Student: The site on glycine cleavage system H protein from Hyphomicrobium mixes greasy side chains, acidic groups and exposed loop backbone. How can a nanobody cover the grease while satisfying the polar groups?

The target sequence is: MPSSLSDEIGFHPCHLWVRRCSEPGEAHVGLSDFAQKQLGKIMYVDLPQTGTSIEADIPFGTVESFKVVSELLAPVSGVVVDVNGSLKGQANLLNDDCYGAGWLVRIRVDENADLSPLLTADAYMQMLGAKAR

The starting nanobody, numbered sequentially along its chain, is: ELQLVESGGGLVQAGGSLTVSCAASGFTISTHTVGWSRQAPGKERELVAMILLSGYTVYADTVEGRFTISRDNAKNTLYLQMNSLKPEDTAMYYCVALLRPPGSSRGLNSVYWGQGTQVTVSG

A model of the two together, with the target as the first chain:
């Protein structure tokens, strides 16, 4: 995992976040608070299996709310090493705890991964024009 | 010097169409994530559309099917074609670019905005 994403959460402009986890070279990926609010009540999520390669800006899964089915765009390139099993039967975690228990996948990120798509939390909030909530 | 200059705003009747444009200088739009945001009076800014580094386009639910983002890399210009306009589309429209600040060796991108162009939909 690139050193520039040490302890800082990064945000993709399509509203997914990336946060380093304790395992070296690994990060969790999830929906931002803005994303889960825009979707409304989330009913289902379709995520790739472990071992799947995902590429920045390319769809890797889908999320379905009562309003819409939306593509999940990978915020950074990597290989899926875990999928959040709690979401099966508890998709509401994506609404209720999007930065915590509502994570989507854990990925292994190359040391040389391109972080150029990601925004700081402050820049992301500025892009949205909204208060953090 | 980095600049984002929007133009093409104006008054249009409901159901009409309008194209706004953003001339970029100081960076190359084809190698950066760029897009459009809008702010209606008394409302929060709303991200409207983006073109990602991959070329993938993303739209807000409120405009999907009606608006089209595009760019002309030779002119270093970003466009937003707005069709089937509604009074609720009335807003200041801002060009947005994601750039690493000059001299930054750490951190992620920051967001840069233009001054905006006013779109007013009557009727």
């Amino acid at each position: 995992m690139p050193s520039s994403l040490s302890d800082e959460i990064g945000f993709h402009p399509c509203h997914l976040w990336v946060r380093r986890c304790s395992e070296p070279g690994e990060a969790h990926v999830g929906l931002s608070d803005f994303a889960q609010k825009q979707l409304g009540k989330i009913m289902y999520v379709d995520l790739p299996q472990t071992g799947t390669s995902i590429e920045a800006d390319i769809p890797f899964g889908t999320v379905e709310s009562f309003k819409v089915v939306s593509e999940l765009l990978a915020p950074v390139s990597g290989v899926v090493v875990d999928v959040n099993g709690s979401l099966k039967g508890q998709a509401n975690l994506l609404n209720d705890d999007c930065y915590g228990a509502g994570w989507l996948v854990r990925i292994r990120v190359d040391e040389n991964a391109d972080l150029s798509p990601l925004l700081t939390a402050d820049a992301y909030m500025q892009m949205l024009g909204a208060k953090a909530r | 010097e980095l600049q984002l200059v929007e133009s093409g705003g104006g008054l249009v009747q409901a159901g009409g169409s309008l194209t706004v444009s953003c001339a970029a200088s100081g960076f190359t739009i084809s190698t950066h994530t760029v897009g459009w945001s809008r702010q209606a009076p008394g409302k929060e800014r709303e991200l409207v559309a983006m073109i990602l580094l991959s070329g993938y386009t993303v739209y807000a639910d409120t405009v999907e099917g009606r608006f089209t983002i595009s760019r002309d890399n030779a002119k270093n210009t970003l466009y937003l074609q707005m069709n089937s306009l509604k009074p609720e589309d009335t807003a200041m429209y801002y060009c947005v670019a994601l750039l690493r600040p000059p001299g930054s060796s750490r951190g992620l991108n920051s967001v840069y905005w233009g001054q905006g162009t006013q779109v007013t939909v009557s009727g």

Tutor: We compare each mutated binder with the parent, the best design so far. Every structure and binding verdict here is computed, not measured.

Student: Binder Leu98, in CDR3, rests against target Leu119. After p.Leu98Asp, does binding go down?

Tutor: Yes, predicted binding goes down. No reliable pose emerges, but a charge is probably costly to bury beside leucine.

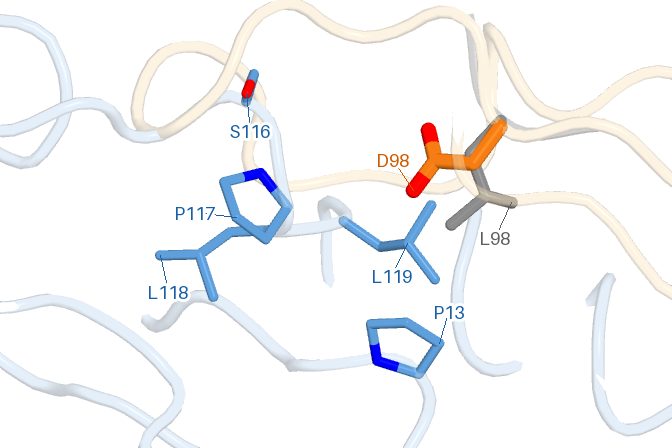
The p.Leu98Asp variant on the parent's pose near target Pro13 and Leu119, with the old side chain gray, the new one orange and target residues blue. Each close-up shows one of several predicted models, with close polar atoms joined by dashes; a bond that most other predictions lack is treated as absent in the text.

Student: Binder Leu52, in CDR2, touches target His12, Pro13, Cys14 and Asp57. Is p.Leu52Val better, worse or a tie?

Tutor: Worse, by prediction. The pose is uncertain, though valine may be too short to span that patch.

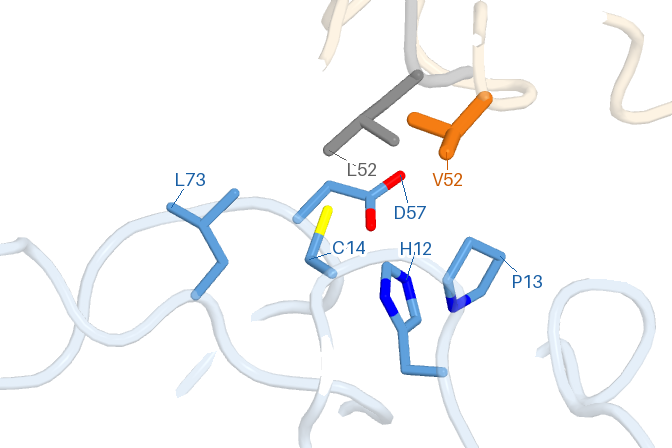
Mutation p.Leu52Val near target His12, Pro13, Cys14 and Asp57.

Student: Binder Leu98 meets target Leu119, while binder Asn109 hydrogen-bonds to the backbone of target Ser116 and Leu118. Does p.Leu98Phe with p.Asn109Ser gain or lose affinity?

Tutor: It gains predicted affinity and becomes the parent. Phe98 reaches target Pro13, Leu119 and Met127. Ser109 keeps both bonds and adds a backbone-to-backbone bond with target Thr120. Binder Arg100 also gains a salt bridge to target Asp114 and contact with Ser116. Fuller hydrophobic packing and closer backbone pairing may both help, but neither mutation can be credited alone.

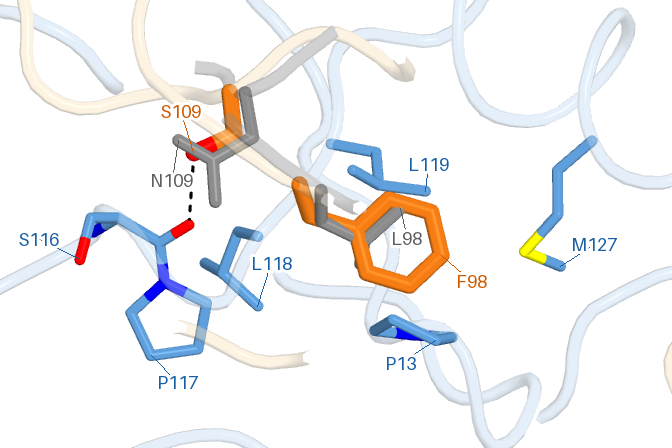
Mutations p.Leu98Phe and p.Asn109Ser near target Pro13, Ser116, Leu118, Leu119 and Met127.

Student: Binder Tyr56, in CDR2, lies against target Leu73. Up, down or flat: binding after p.Tyr56Arg?

Tutor: Up, as modelled, so this is the new parent. Arg56 keeps that contact and forms a salt bridge with target Glu71, although binder Arg100 loses its own. Arginine probably suits the spot because its stem covers leucine while its tip reaches the acid.

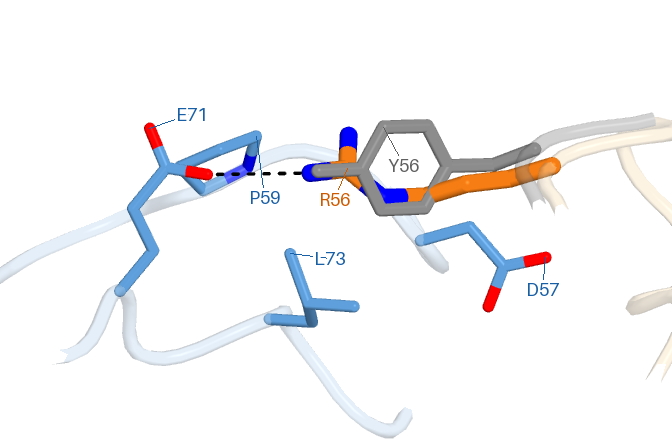
Mutation p.Tyr56Arg near target Asp57, Glu71 and Leu73.

Student: Binder Arg100, in CDR3, leans on target Ser116. Is p.Arg100Asn favorable?

Tutor: No, it is predicted to be unfavorable. Asn100 only grazes that serine, probably for lack of reach.

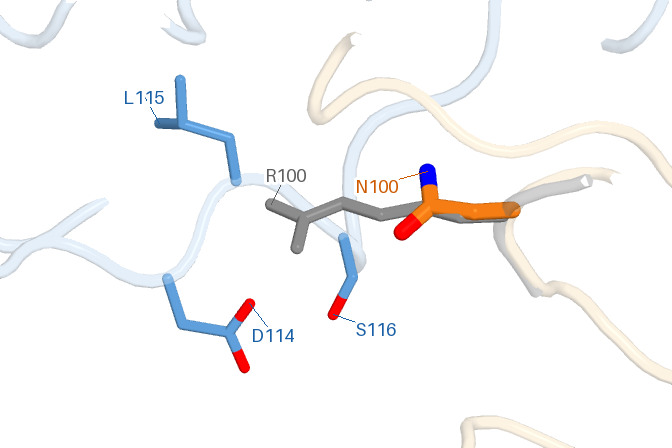
Mutation p.Arg100Asn near target Asp114, Leu115 and Ser116.

Student: Binder Ser54, in CDR2, hydrogen-bonds to target Asp57 through both backbone and side chain. Does p.Ser54Asp bind worse than the parent?

Tutor: Yes, far worse in the prediction, with no dependable pose. Replacing a hydrogen-bond donor with an acid likely sets two negative charges against each other.

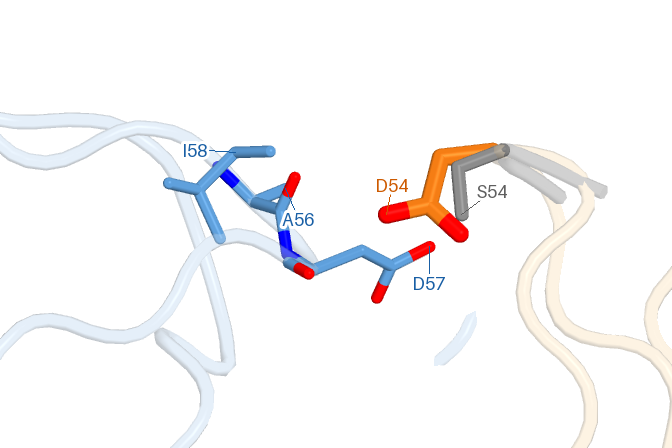
The p.Ser54Asp variant on the parent's pose near target Ala56, Asp57 and Ile58.

Student: Binder Leu52 now touches target His12, Cys14 and Asp57. Does binding fall after p.Leu52Lys?

Tutor: Yes, predicted binding falls sharply. Lys52 forms a salt bridge with target Asp57 and touches Pro117, but the pose shifts. Binder Met50 and Leu53 lose their proline contacts, and Ser54 loses its backbone bond. The charge pair apparently cannot repay that disruption.

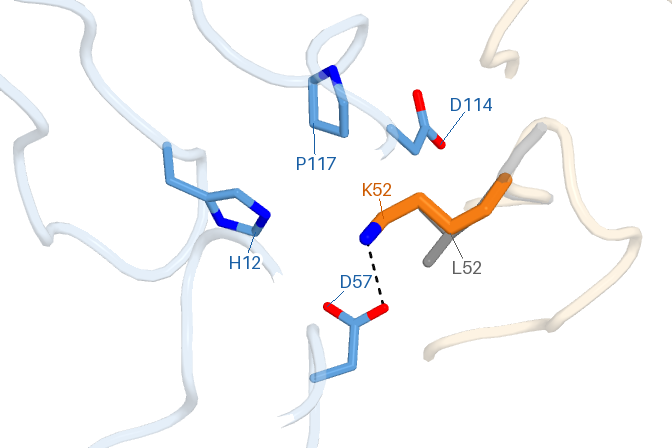
Mutation p.Leu52Lys, with the parent laid onto the new pose, near target His12, Asp57 and Pro117.

Student: Binder Ser109, in CDR3, bonds to the backbone of target Ser116, Leu118 and Thr120. How would you tag p.Ser109Thr: better, worse or tie?

Tutor: Far worse, as computed. There is no trustworthy pose, but the added methyl may crowd the closely paired backbones.

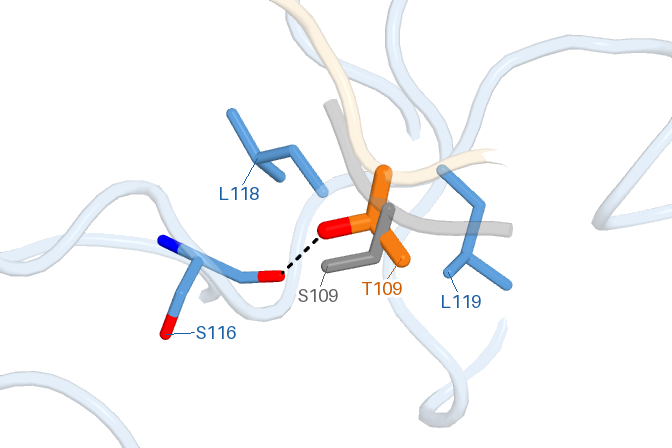
Mutation p.Ser109Thr near target Ser116, Leu118 and Leu119.

Student: At that same backbone-bonding serine, does p.Ser109Pro gain or lose affinity?

Tutor: It loses much predicted affinity, and its pose is unsettled. Proline lacks both the hydroxyl and the backbone NH, so it probably cannot sustain those bonds.

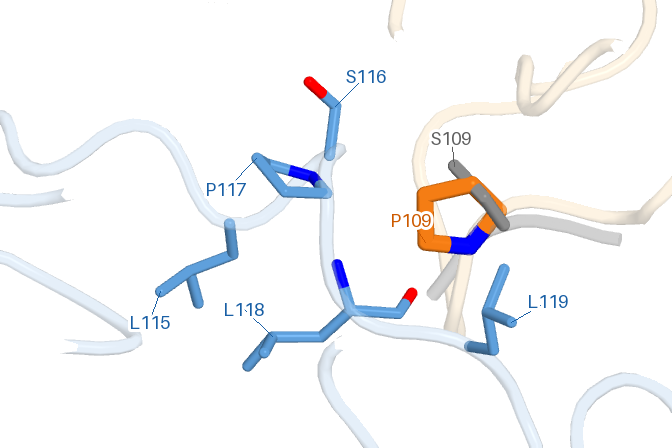
The p.Ser109Pro variant on the parent's pose near target Ser116, Pro117 and Leu118.

Student: Binder Leu52 still meets target His12, Cys14 and Asp57. Up, down or flat: p.Leu52Val in the current parent?

Tutor: Far down, by prediction. Of those partners Val52 keeps only Asp57, and binder Ser54 loses a hydrogen bond to that acid. Leucine's length seems to support its neighbor too.

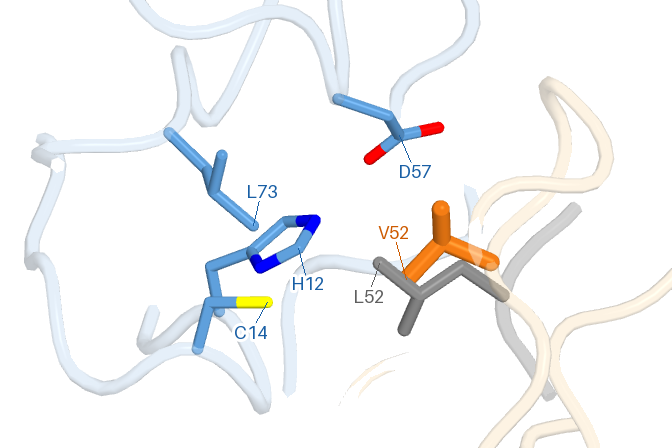
Mutation p.Leu52Val near target His12, Cys14, Asp57 and Leu73.

Student: Binder Leu108, in CDR3, covers target Gly10, Leu118, Leu119 and Thr120. Is p.Leu108Tyr a favorable change?

Tutor: It is about neutral in the prediction, so the parent stays. Tyr108 keeps those partners and adds target Ile9 and Leu115. There appears to be room for a ring, but the extra contact brings no clear benefit.

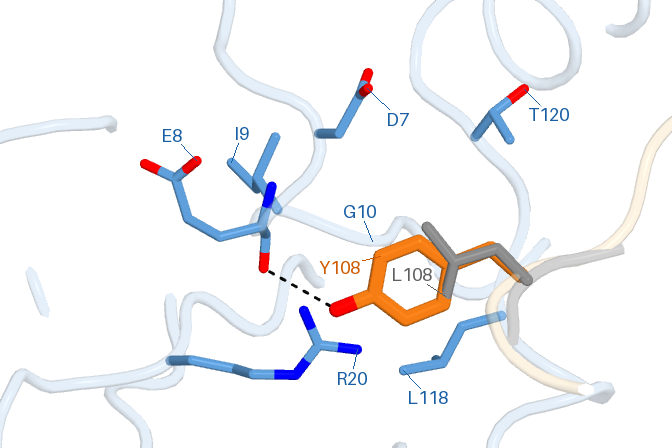
Mutation p.Leu108Tyr near target Ile9, Gly10, Leu118 and Thr120.

Student: Binder Ser110, in CDR3, only brushes target Leu119 and Ala123. Is p.Ser110Phe a worse binder than the parent?

Tutor: Yes, it is expected to bind far worse. Phe110 settles against target Thr120, which does not explain the loss. Its bulk might disturb the loop.

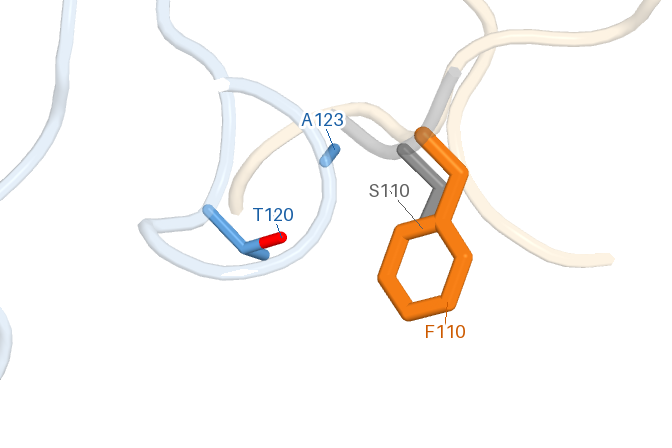
Mutation p.Ser110Phe near target Thr120 and Ala123.

Student: Binder Gly107, in CDR3, hardly reaches target Leu115 and Ser116. Does binding drop after p.Gly107Arg?

Tutor: Yes, modelled binding drops. Arg107 makes the same faint contacts, while binder Trp113 loses target Met127. Perhaps the loop needs glycine's flexibility.

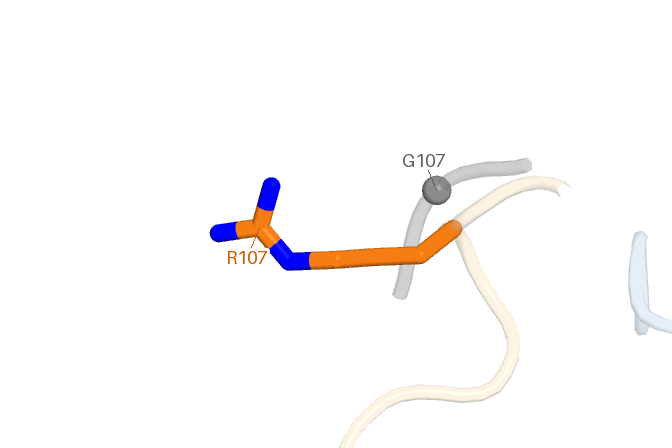
Mutation p.Gly107Arg, with no target residue close enough to draw.

Student: Binder Thr33, in CDR1, skims target Pro117. Better, worse or tie for p.Thr33Val?

Tutor: Better, as predicted, and it becomes the parent. Val33 sits against that proline, and binder Leu108 picks up target Ser6. Swapping a hydroxyl for a methyl keeps the shape and likely suits the nonpolar ring.

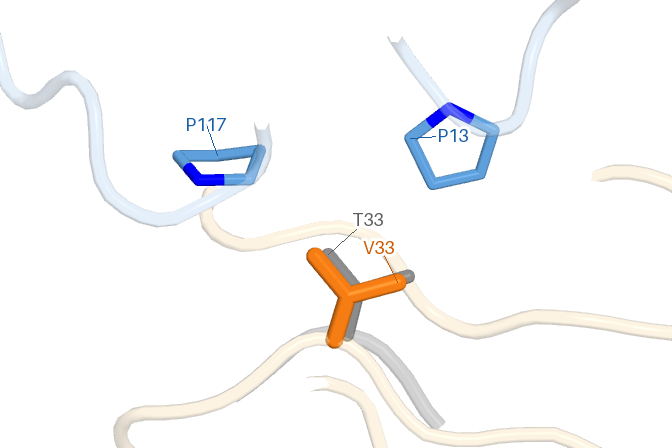
Mutation p.Thr33Val near target Pro13 and Pro117.

Student: In CDR2, binder Ser54 bonds to target Asp57, and binder Val58 grazes target Cys14. Does p.Ser54His with p.Val58Ile gain or lose affinity?

Tutor: It loses predicted affinity. Ile58 meets the cysteine more fully, and His54 retains a hydrogen bond to the acid, but the backbone bond and packing there disappear. That may outweigh the gain, though the mutations' effects cannot be separated.

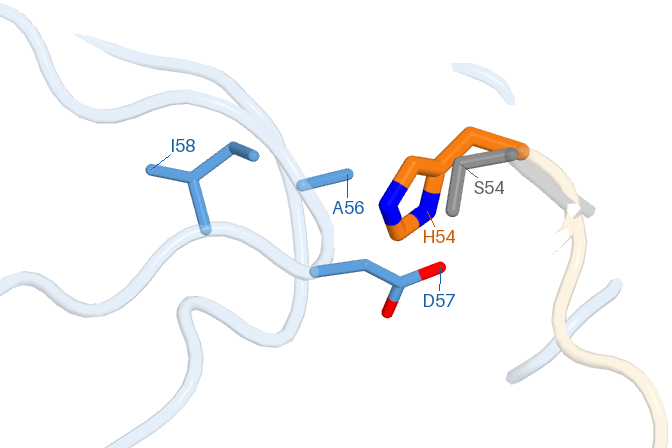
Mutation p.Ser54His near target Ala56, Asp57 and Ile58.

Student: In this parent, binder Leu52 contacts target Cys14 and Asp57. Is binding up, down or flat after p.Leu52Tyr?

Tutor: Down, as computed. Tyr52 touches target His12 and Asp57, while binder Met50 and Leu53 lose their proline contacts and Ser54 its backbone bond. The larger ring probably displaces its neighbors.

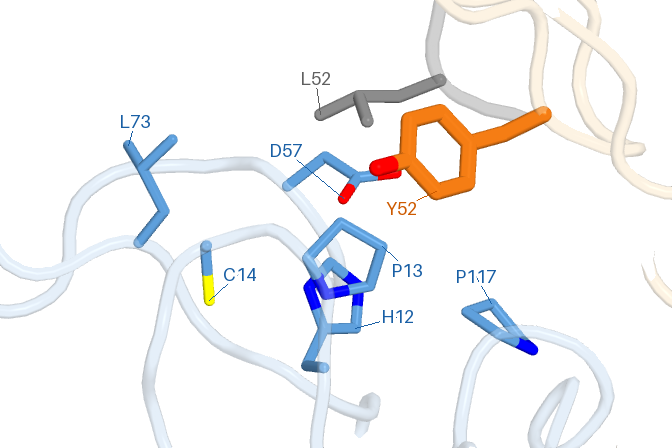
Mutation p.Leu52Tyr near target His12, Pro13, Cys14 and Asp57.

Student: Binder Leu53, in CDR2, rests on target Asp114 and Pro117. Would p.Leu53Tyr be favorable?

Tutor: No, the prediction is strongly unfavorable. Tyr53 keeps only the proline, and binder Arg100 and Leu108 lose target Ser116 and Ser6, respectively. The ring may alter how CDR3 is seated.

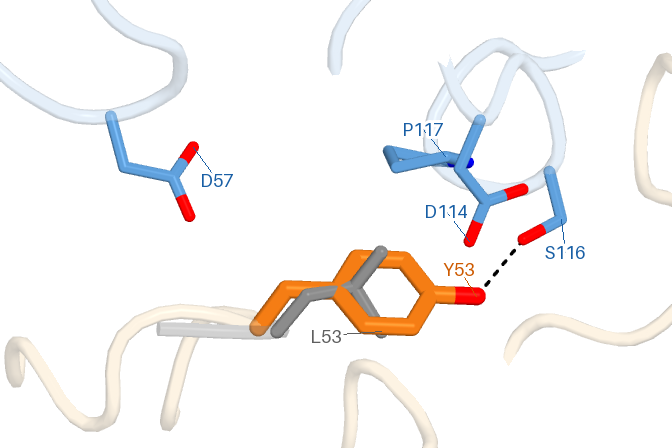
Mutation p.Leu53Tyr near target Asp114, Ser116 and Pro117.

Student: Which design is best overall?

Tutor: The one carrying p.Thr33Val, p.Tyr56Arg, p.Leu98Phe and p.Asn109Ser. It is predicted to bind far better than the start, with a confidently modelled interface.

Its sequence is: ELQLVESGGGLVQAGGSLTVSCAASGFTISTHVVGWSRQAPGKERELVAMILLSGRTVYADTVEGRFTISRDNAKNTLYLQMNSLKPEDTAMYYCVAFLRPPGSSRGLSSVYWGQGTQVTVSG

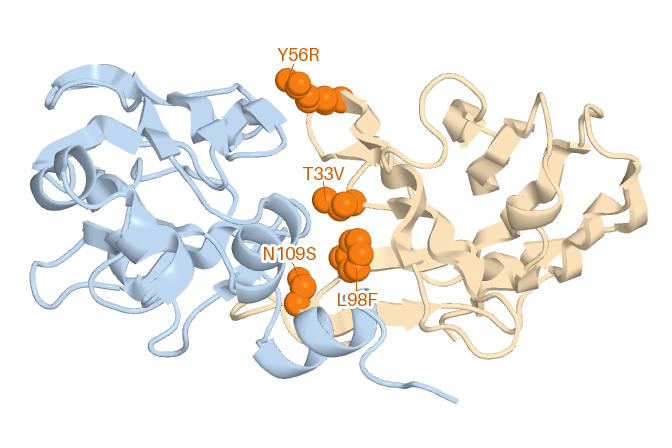
The final complex, with the target pale blue, the binder pale orange and side chains that differ from the start as orange spheres.

Student: So what does this target want from a binder?

Tutor: The predictions favor nonpolar side chains of fitting size: binder Val33 and Leu53 on target Pro117, binder Phe98 across target Pro13, Leu119 and Met127, and binder Leu52 beside target Cys14. Binder position 108 accepts leucine or tyrosine. Binder Leu47, Val111 and Trp113 cover the target helix around Gln126, though no design varies them.

For the polar groups, they favor small hydrogen-bonding residues, with binder Ser54 at target Asp57 and binder Ser109 along the target backbone from Ser116 to Thr120. They also favor long arginines, with binder Arg56 reaching target Glu71 and binder Arg100 reaching target Ser116.

On the binder, they disfavor aspartate at 54 or 98, a shorter, charged or aromatic residue at 52, aromatic bulk at 53 or 110, threonine or proline at 109, and arginine in place of Gly107. A new contact, even a salt bridge, is not expected to help if it unseats the packing and hydrogen bonds around it.